The target, a bacterial DUF4835 domain-containing protein: MRRIVPLLFALLFAGASHAQELNCTVRVDRSQLNGDEFAFLDELQEDVSRYINNRAWTQDVFQDRERIDCSMQIILNEADGLSIFNGEIVVRASRPIYGSAQPTQLVLISDNDWAFTYTRGQSLVFDPERYDSFTSVLDFYTFLILGYDYDSFASLGGTPHFEQARRIAERARSNAGAQGWGNEFGEERSRYDLIRELLDPAFLPLRRAHFTYHFEVLDQFLLGPEDAWDRATGVLEELHELFLQFNTRRYATDVFFTAKYQELAALLREAPQRSEAYAFLSEMDPAHLSEYDKLVSGR

The starting design, a 78-residue minibinder: MSKWEELEEWYKSRFEEALENLSDYLSEEEIKKLRKLFKSFHRHIFKMRIAEEIFEELKDLDDEEFLERLMELMREWL

Predicted complex (target, then binder):
């Protein structure tokens, strides 16, 4: 026993995986920055790709097939000199559905509130104790993706990653001039507001709804559509109770519906509960009403 | 609490119970390594939808049998 346990232990660690959790397609769009002096930005796409994809962000062992498919589109809108930029980032992540060839979208965020400094030849370094106007946004969305992915496979499983995203946001907020972190008067729906809502105990029903929808509805659909439709309707009812309680604090809820509204309409189109689902969805998410109307039009 | 949430709690609780009861036979380094591997294994068996099948193998084992079987499964699946 005692000799066998240490030998088994050593064998387990001999095969320890290289924890590269993200498989992210990175694009840098500098089409609005004309001139050969900006040509150094052509290397930025590959540098960001290596930063995101070739780094261990967790202590967990990931197999290659477990890597999270995602994309980050960085759009450089303006430059002041060669080192100060205003830009946008579009972040997507997907998740496999058990028994299906088609993945589901975990998250889609378009963030157009990003001012940063990037100098030719700058090394991209992850430093959990330091704010950097470029890498802190990359770090924030990396941990946000990890949080959503982990939540989709285990109830509240994403909490440690969301907590790291919150620490990044809190550090950014303490830096004068940091843009998009909710540190200016009148700023709404910042990166900080999103992560604060996700970790607010009052919003636990949203986090559990994310788990239930992915793990108990989508992953179970082909095994039993009728039970999956019942559970999906239950998810909508629970989200509706949250909506009745928090009709003005909605950023995290809106992120859920932005990612899911087309899928929800398609999933529920043939459900006996489609009229009930329409009633919940039309009240909670009127921005996507034209899609939800398909539930009651017979299409 | 769904049956999946109950199963998640069973795995976490059972693992820590076994580690505590066997702590005299394991070094601190071994315990730390087992915890890291268990986190990855737990995540993996739920993602691959085999956690319920594996539960049936593990549910009636004592602490020593549980840990030995768990390590064998971690070699197979990780």
């Amino acid at each position: 026993m005692r000799r066998i346990v240490p030998l088994l232990f050593a064998l387990l660690f001999a095969g320890a995986s290289h924890a590269q959790e993200l498989n992210c397609t990175v694009r840098v769009d500098r089409s609005q920055l004309n001139g050969d002096e900006f040509a150094f930005l052509d290397e930025l796409q590959e540098d960001v790709s290596r930063y995101i994809n070739n780094r261990a962000w967790t202590q967990d062992v990931f197999q290659d097939r477990e890597r999270i498919d995602c994309s980050m589109q960085i759009i450089l809108n303006e430059a002041d000199g060669l080192s100060i930029f205003n830009g946008e980032i579009v972040v997507r992540a997907s998740r496999p559905i058990y028994g299906s060839a088609q993945p589901t979208q975990l998250v889609l965020i378009s963030d157009n509130d990003w001012a940063f400094t990037y100098t030719r030849g700058q090394s991209l370094v992850f430093d959990p104790e330091r704010y950097d106007s470029f890498t802190s946004v990359l770090d924030f969305y990396t941990f946000l993706i990890l949080g959503y992915d982990y939540d989709s496979f285990a109830s509240l499983g994403g909490t440690p990653h969301f907590e790291q995203a919150r620490r990044i946001a809190e550090r950014a907020r303490s830096n004068a001039g940091a843009q998009g972190w909710g540190n200016e008067f009148g700023e709404e729906r910042s990166r900080y507001d999103l992560i604060r809502e996700l970790l607010d105990p009052a919003f636990l029903p949203l986090r559990r709804a994310h788990f239930t929808y992915h793990f108990e509805v989508l992953d179970q659909f082909l095994l039993g559509p009728e039970d999956a439709w019942d559970r999906a309707t239950g998810v909508l009812e629970e989200l509706h109770e949250l909506f009745l309680q928090f009709n003005t604090r909605r950023y995290a809820t809106d992120v859920f519906f932005t990612a899911k509204y087309q899928e929800l309409a398609a999933l529920l189109r043939e459900a006996p509960q489609r009229s009930e689902a329409y009633a919940f969805l039309s009240e909670m998410d009127p921005a996507h009403l034209s899609e939800y109307d398909k539930l009651v039009s017979g299409r | 609490m769904s049956k999946w949430e109950e199963l998640e709690e069973w795995y976490k609780s059972r693992f820590e119970e076994a580690l505590e009861n066997l702590s005299d036979y394991l070094s601190e380094e071994e315990i730390k390594k087992l915890r890291k591997l268990f986190k990855s294994f737990h995540r993996h068996i739920f993602k691959m939808r085999i956690a319920e099948e594996i539960f049936e193998e593990l549910k009636d084992l004592d602490d020593e049998e549980f840990l030995e079987r768990l390590m064998e499964l971690m070699r197979e699946w990780l």

The site had three parts. The target's N-terminal helix offered a largely nonpolar surface to binder helices 2 and 4. A more polar stretch, from target Gln59 to Glu66, lay against binder helix 2. Finally, a patch that mixed the target's aromatic Tyr98, Tyr150, Phe153 and Phe215 with its acidic Asp149, Glu216 and Asp219 met the start of binder helix 1 and the end of helix 2.

The structures and binding effects described here may be plausible, but all were computed and none measured. Each candidate was compared with the working design, the best sequence up to that point.

## Candidate 1: E30Y

The substitution E30Y, in binder helix 2, was disfavored by the calculation. Glu30 had rested against target Phe9, which might seem a natural partner for an aromatic ring. The tyrosine could not be placed with confidence, however, so the cause of the setback remained uncertain. The starting sequence stayed as the working design.

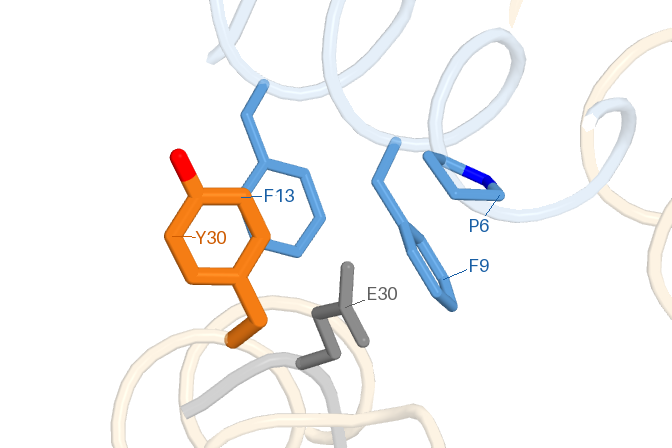
E30Y near target Pro6, Phe9 and Phe13, with the old side chain in gray, the new one in orange and target residues in blue. Only one of the repeated predictions is pictured each time, with dashes for its possible hydrogen bonds; the description keeps to bonds found in a majority of the models.

## Candidate 2: E8Q

E8Q, in helix 1, came out far ahead in the prediction and was carried forward. Glu8 had simply lain against target Ala154; glutamine kept that contact and added a hydrogen bond to the backbone of target Phe153. An amide can donate a hydrogen bond where a carboxylate cannot, and it brings no negative charge to an acidic region. Both features probably helped. Elsewhere, binder Glu5, Lys47 and Met48 gained packing contacts, while Lys33 and Arg75 lost contacts with the target's N-terminal helix.

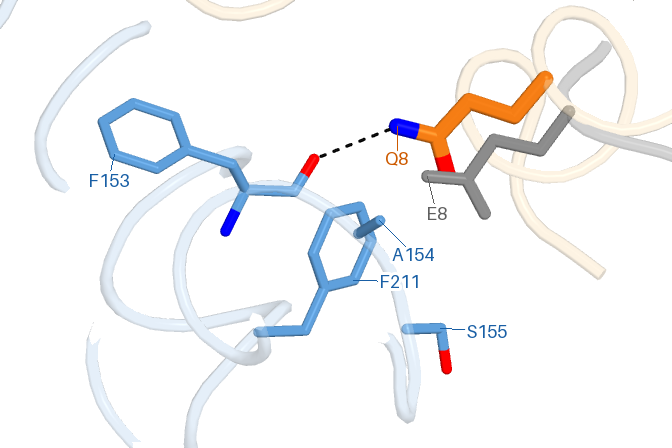
E8Q beside target Phe153, Ala154, Ser155 and Phe211.

## Candidate 3: Y25W

With Y25W, also in helix 1, the candidate scored about level with the working design and was not adopted. Tyr25 had touched target Arg2, whereas tryptophan found no lasting partner. The contact at this tip of the target chain apparently counted for little.

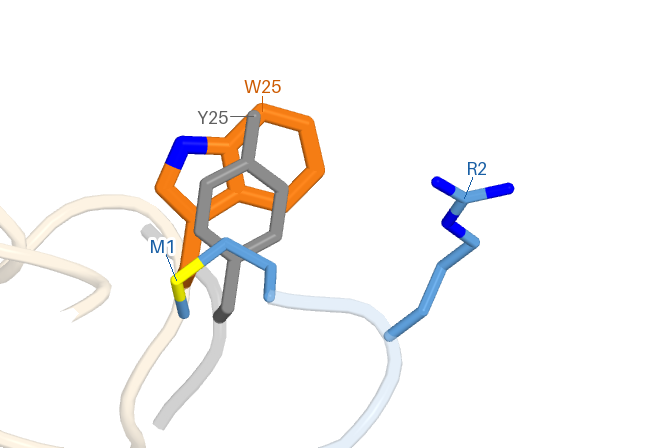
Y25W with target Met1 and Arg2.

## Candidate 4: R43V

The helix 2 variant R43V was predicted to bind far worse. Arg43 had formed a salt bridge with target Glu66, hydrogen-bonded to Tyr150 and the backbone of Val61, and packed against Phe62 and Tyr150. Valine preserved only the packing on Tyr150, and binder Lys39 also lost its salt bridge to target Asp60. A short, nonpolar side chain evidently could not replace this network, despite new contacts from binder Gln8 and Ser40. Arg43 was retained.

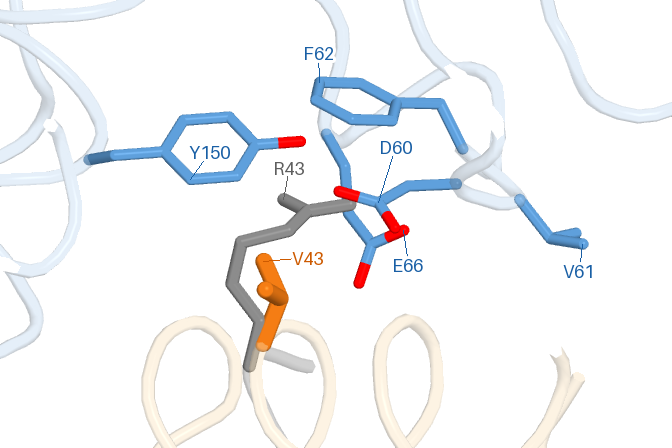
R43V among target Asp60, Val61, Phe62, Glu66 and Tyr150.

## Candidate 5: R75M

The calculation favored R75M, in helix 4, and it joined E8Q in the working design. Arginine had only grazed target Leu11 and Ala14, but methionine settled against Ala10 and Leu11. A flexible, uncharged side chain probably suited this nonpolar helix face better. New contacts also appeared elsewhere: binder Leu67 met target Ile4, binder Trp77 met target Val61, and binder Glu72 formed a salt bridge with target Arg3.

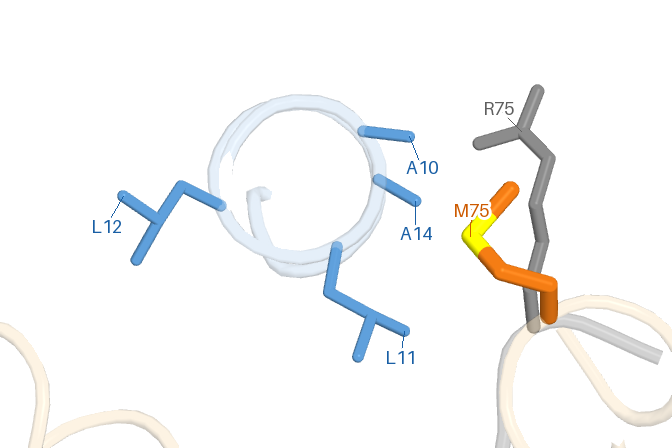
R75M alongside target Ala10, Leu11, Leu12 and Ala14.

## Candidate 6: W77Y

W77Y, near the binder's C-terminus, scored below the working design and was set aside. The hydrogen bond from this residue's backbone to target Gln63 survived, but the packing of Trp77 on target Val61 did not. The smaller ring of tyrosine seemed unable to cover the same surface.

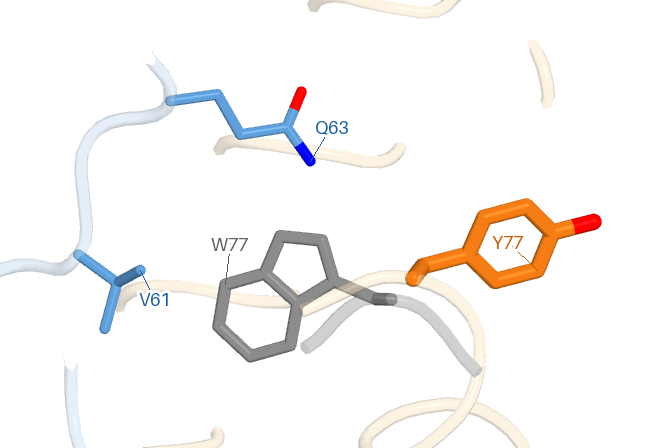
W77Y next to target Val61 and Gln63.

## Candidate 7: Y25L

The substitution Y25L left the prediction essentially unchanged, and tyrosine stayed. In the current working design Tyr25 lay against target Met1. Leucine made no persistent target contact, although binder Glu68 picked up one with target Leu7. Since both tryptophan and leucine gave up the contact without evident cost, position 25 appeared peripheral to recognition.

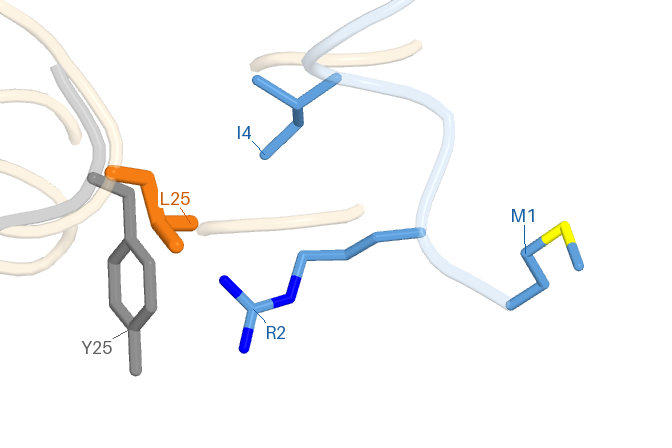
Y25L with target Met1, Arg2 and Ile4.

## Candidate 8: E5F

E5F, in helix 1, came out far behind and was dropped. Glu5 had sat close to the like charge of target Glu216, but it had also hydrogen-bonded to target Ser155 and packed against Ser155 and Phe211. Of these, phenylalanine kept only the packing on Ser155. The lost hydrogen bond and fit presumably outweighed any relief of repulsion, as well as a new bond from binder Lys47 to the backbone of target Glu66.

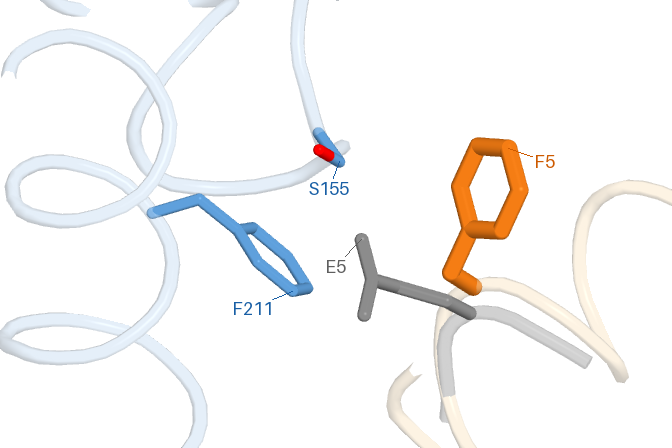
E5F beside target Ser155 and Phe211.

## Candidate 9: E68L

E68L, in helix 4, was expected neither to help nor to hurt and was not taken up. Leucine packed against target Arg3 and Ile4, as glutamate had, but could not make its hydrogen bond to the backbone of target Met1. Binder Leu67 also lost touch with Ile4. Neither interaction seemed essential, unless the more hydrophobic side chain offset their loss.

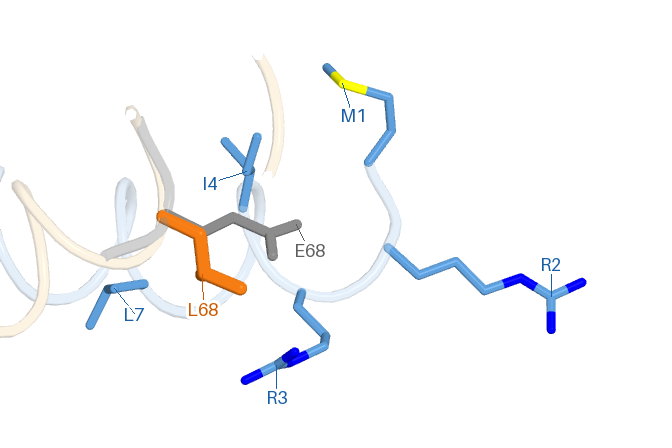
E68L near target Met1, Arg3, Ile4 and Leu7.

## Candidate 10: M71K

The calculation strongly disfavored M71K, one turn further along helix 4. Met71 had nestled among target Ile4, Leu7, Leu8 and Leu11, whereas lysine reached only Leu8. Neighboring contacts from binder Leu67 and Glu68 fell away, as did the salt bridge between binder Glu72 and target Arg3. Lysine resembles methionine in length, so the likely difficulty was placing a charge against a hydrophobic surface. Methionine was kept.

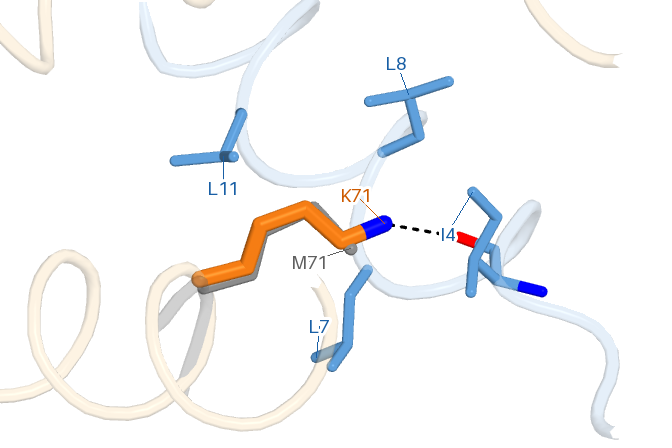
M71K among target Ile4, Leu7, Leu8 and Leu11.

## Candidate 11: K39Y

K39Y, in helix 2, was expected to hurt binding and went no further. Lys39 had lain against target Asp60 and formed a salt bridge with it; tyrosine had no stable contact with the target. Loss of the charge pair offered the simplest explanation, although binder Leu67 also parted from target Ile4.

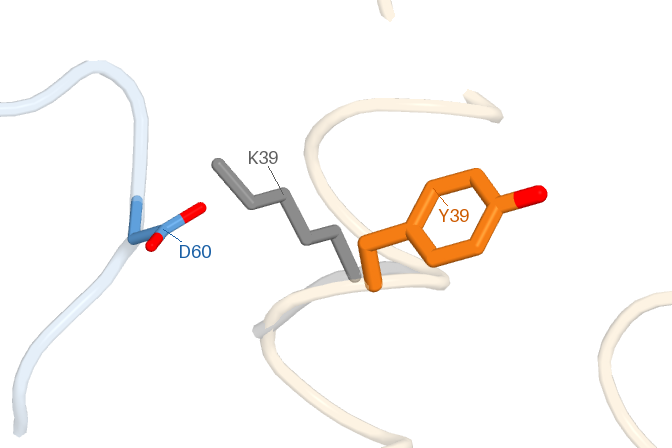
K39Y with target Asp60.

## Candidate 12: L34Y

The candidate carrying L34Y, earlier in helix 2, scored far below the working design and was discarded. Both leucine and tyrosine touched target Leu8, so the local contact did not explain the difference. Around it, binder Glu30 lost target Leu8, and binder Glu68 and Met71 lost target Ile4, while binder His44 gained target Gln63. The bulkier ring may have disturbed the seating of the target's N-terminal helix against helices 2 and 4.

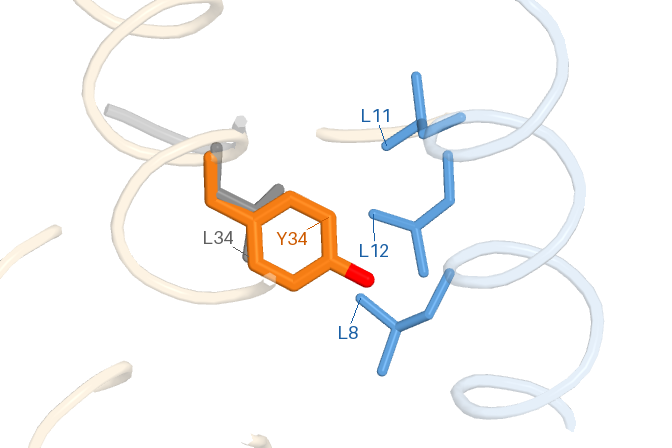
L34Y alongside target Leu8, Leu11 and Leu12.

## Candidate 13: K47A

With K47A, near the end of helix 2, the binder was predicted to bind far worse. Lys47 had spanned target Glu66 and Phe153, but alanine touched only Phe153. Truncation removed both the reach to Glu66 and a positive charge near that acid, probably accounting for the penalty. A new contact between binder Leu22 and target Met1 did not make up for it, and lysine remained.

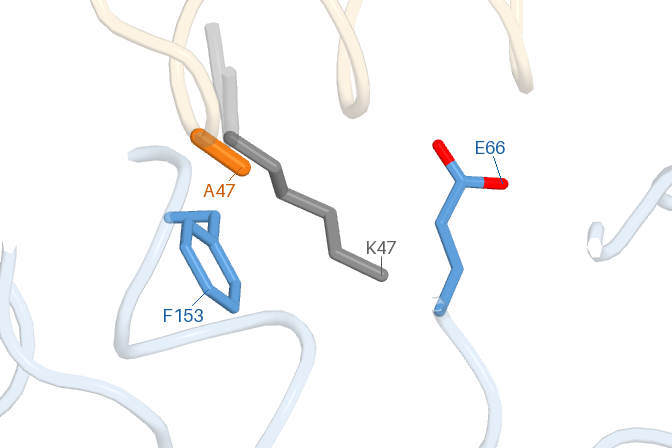
K47A near target Glu66 and Phe153.

## Candidate 14: W4F

W4F, at the start of helix 1, came out behind in the prediction and was not kept. Phenylalanine met the same target residues as tryptophan, namely Phe215, Glu216 and Gln220, and binder Lys47 even gained a hydrogen bond to the backbone of target Glu66. The contacts alone thus gave no explanation, though the larger indole may have buried more surface.

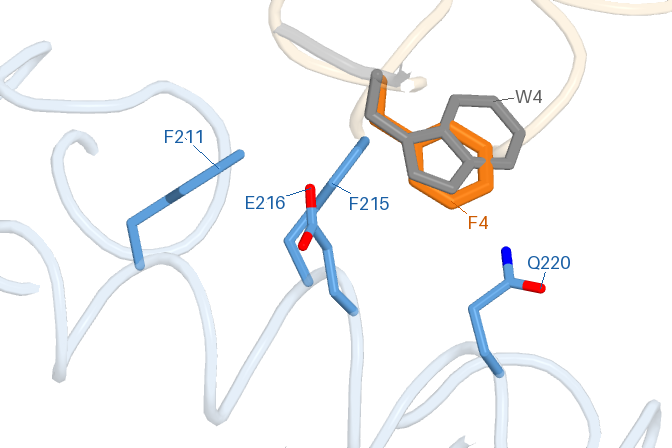
W4F with target Phe211, Phe215, Glu216 and Gln220.

## Candidate 15: R49H

R49H, in the loop after helix 2, scored above the working design and was incorporated. Arg49 had packed against target Tyr98 and Phe215, with a hydrogen bond to the Phe215 backbone and a salt bridge to Asp219. Histidine gave up these polar links but kept both aromatic neighbors, and it now packed against Asp219 and hydrogen-bonded to it. A compact polar ring may have fitted more closely, with less flexibility to surrender than arginine.

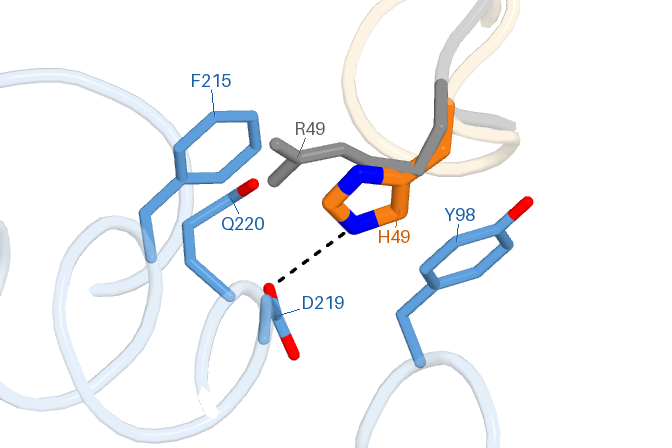
R49H among target Tyr98, Phe215, Asp219 and Gln220.

## Candidate 16: S2N

S2N, in the binder's N-terminal loop, was disfavored by the calculation, so serine stayed. Ser2 had hydrogen-bonded to target Glu216, whereas asparagine merely brushed Glu216 and Phe211. Binder Trp4 and Glu5 also lost their packing on target Gln220 and Phe211, respectively. The small hydroxyl probably had the geometry to hold this end of the binder close.

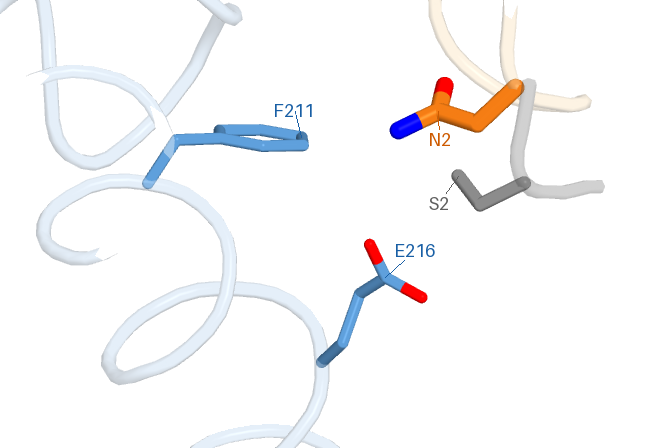
S2N beside target Phe211 and Glu216.

## Candidate 17: K47S

The K47S variant was predicted to bind worse and was set aside. In this working design, Lys47 formed a salt bridge with target Glu66 as well as packing against Glu66 and Phe153. Serine kept only Phe153, and binder Met48 also lost contact with Glu66. As with alanine, the side chain appeared to lack the length and charge to engage the acid.

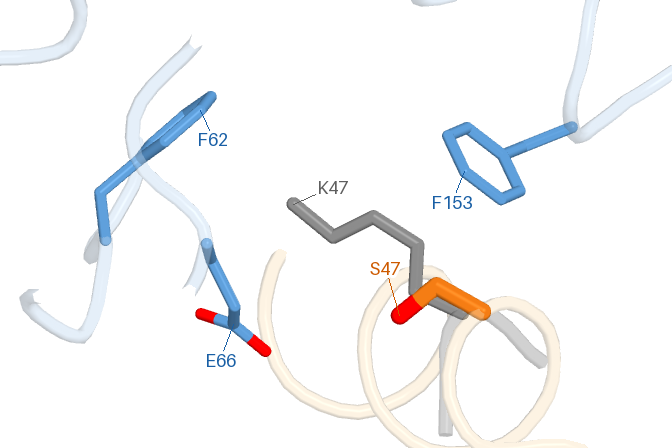
K47S near target Phe62, Glu66 and Phe153.

## The resulting design

The best design overall carried E8Q+R49H+R75M: MSKWEELQEWYKSRFEEALENLSDYLSEEEIKKLRKLFKSFHRHIFKMHIAEEIFEELKDLDDEEFLERLMELMMEWL

It came out far ahead of the starting design in the prediction, and its interface was modelled with confidence.

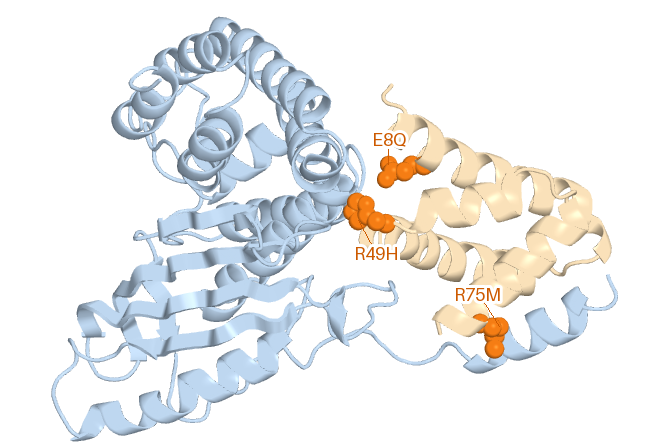
The whole final complex, with the target in pale blue, the binder in pale orange and the side chains changed by E8Q+R49H+R75M as orange spheres.

Along the target's N-terminal helix, the predictions favored aliphatic side chains of moderate size: binder Met71, Met75 and Leu34. Positive charge at 71 or 75 and tyrosine at 30 or 34 scored lower, while binder positions 25 and 68 tolerated the substitutions tried. Facing target Asp60, Glu66 and Asp149, long basic side chains were preferred, above all binder Arg43 and Lys47, and to a lesser degree Lys39. Nearby, binder Trp77 was favored over tyrosine against target Val61.

At the aromatic and acidic patch, the predictions favored the broad ring of binder Trp4 and well-matched hydrogen-bonding groups: Ser2 for target Glu216, Glu5 for target Ser155, Gln8 for the backbone of target Phe153, and His49 for target Asp219. On this computed evidence, the changes to avoid were shortening the basic side chains at 43 and 47, shrinking the tryptophans at 4 and 77, replacing the polar partner at 5 with a nonpolar ring, and bringing charge or excess bulk into the hydrophobic contact with the target's N-terminal helix.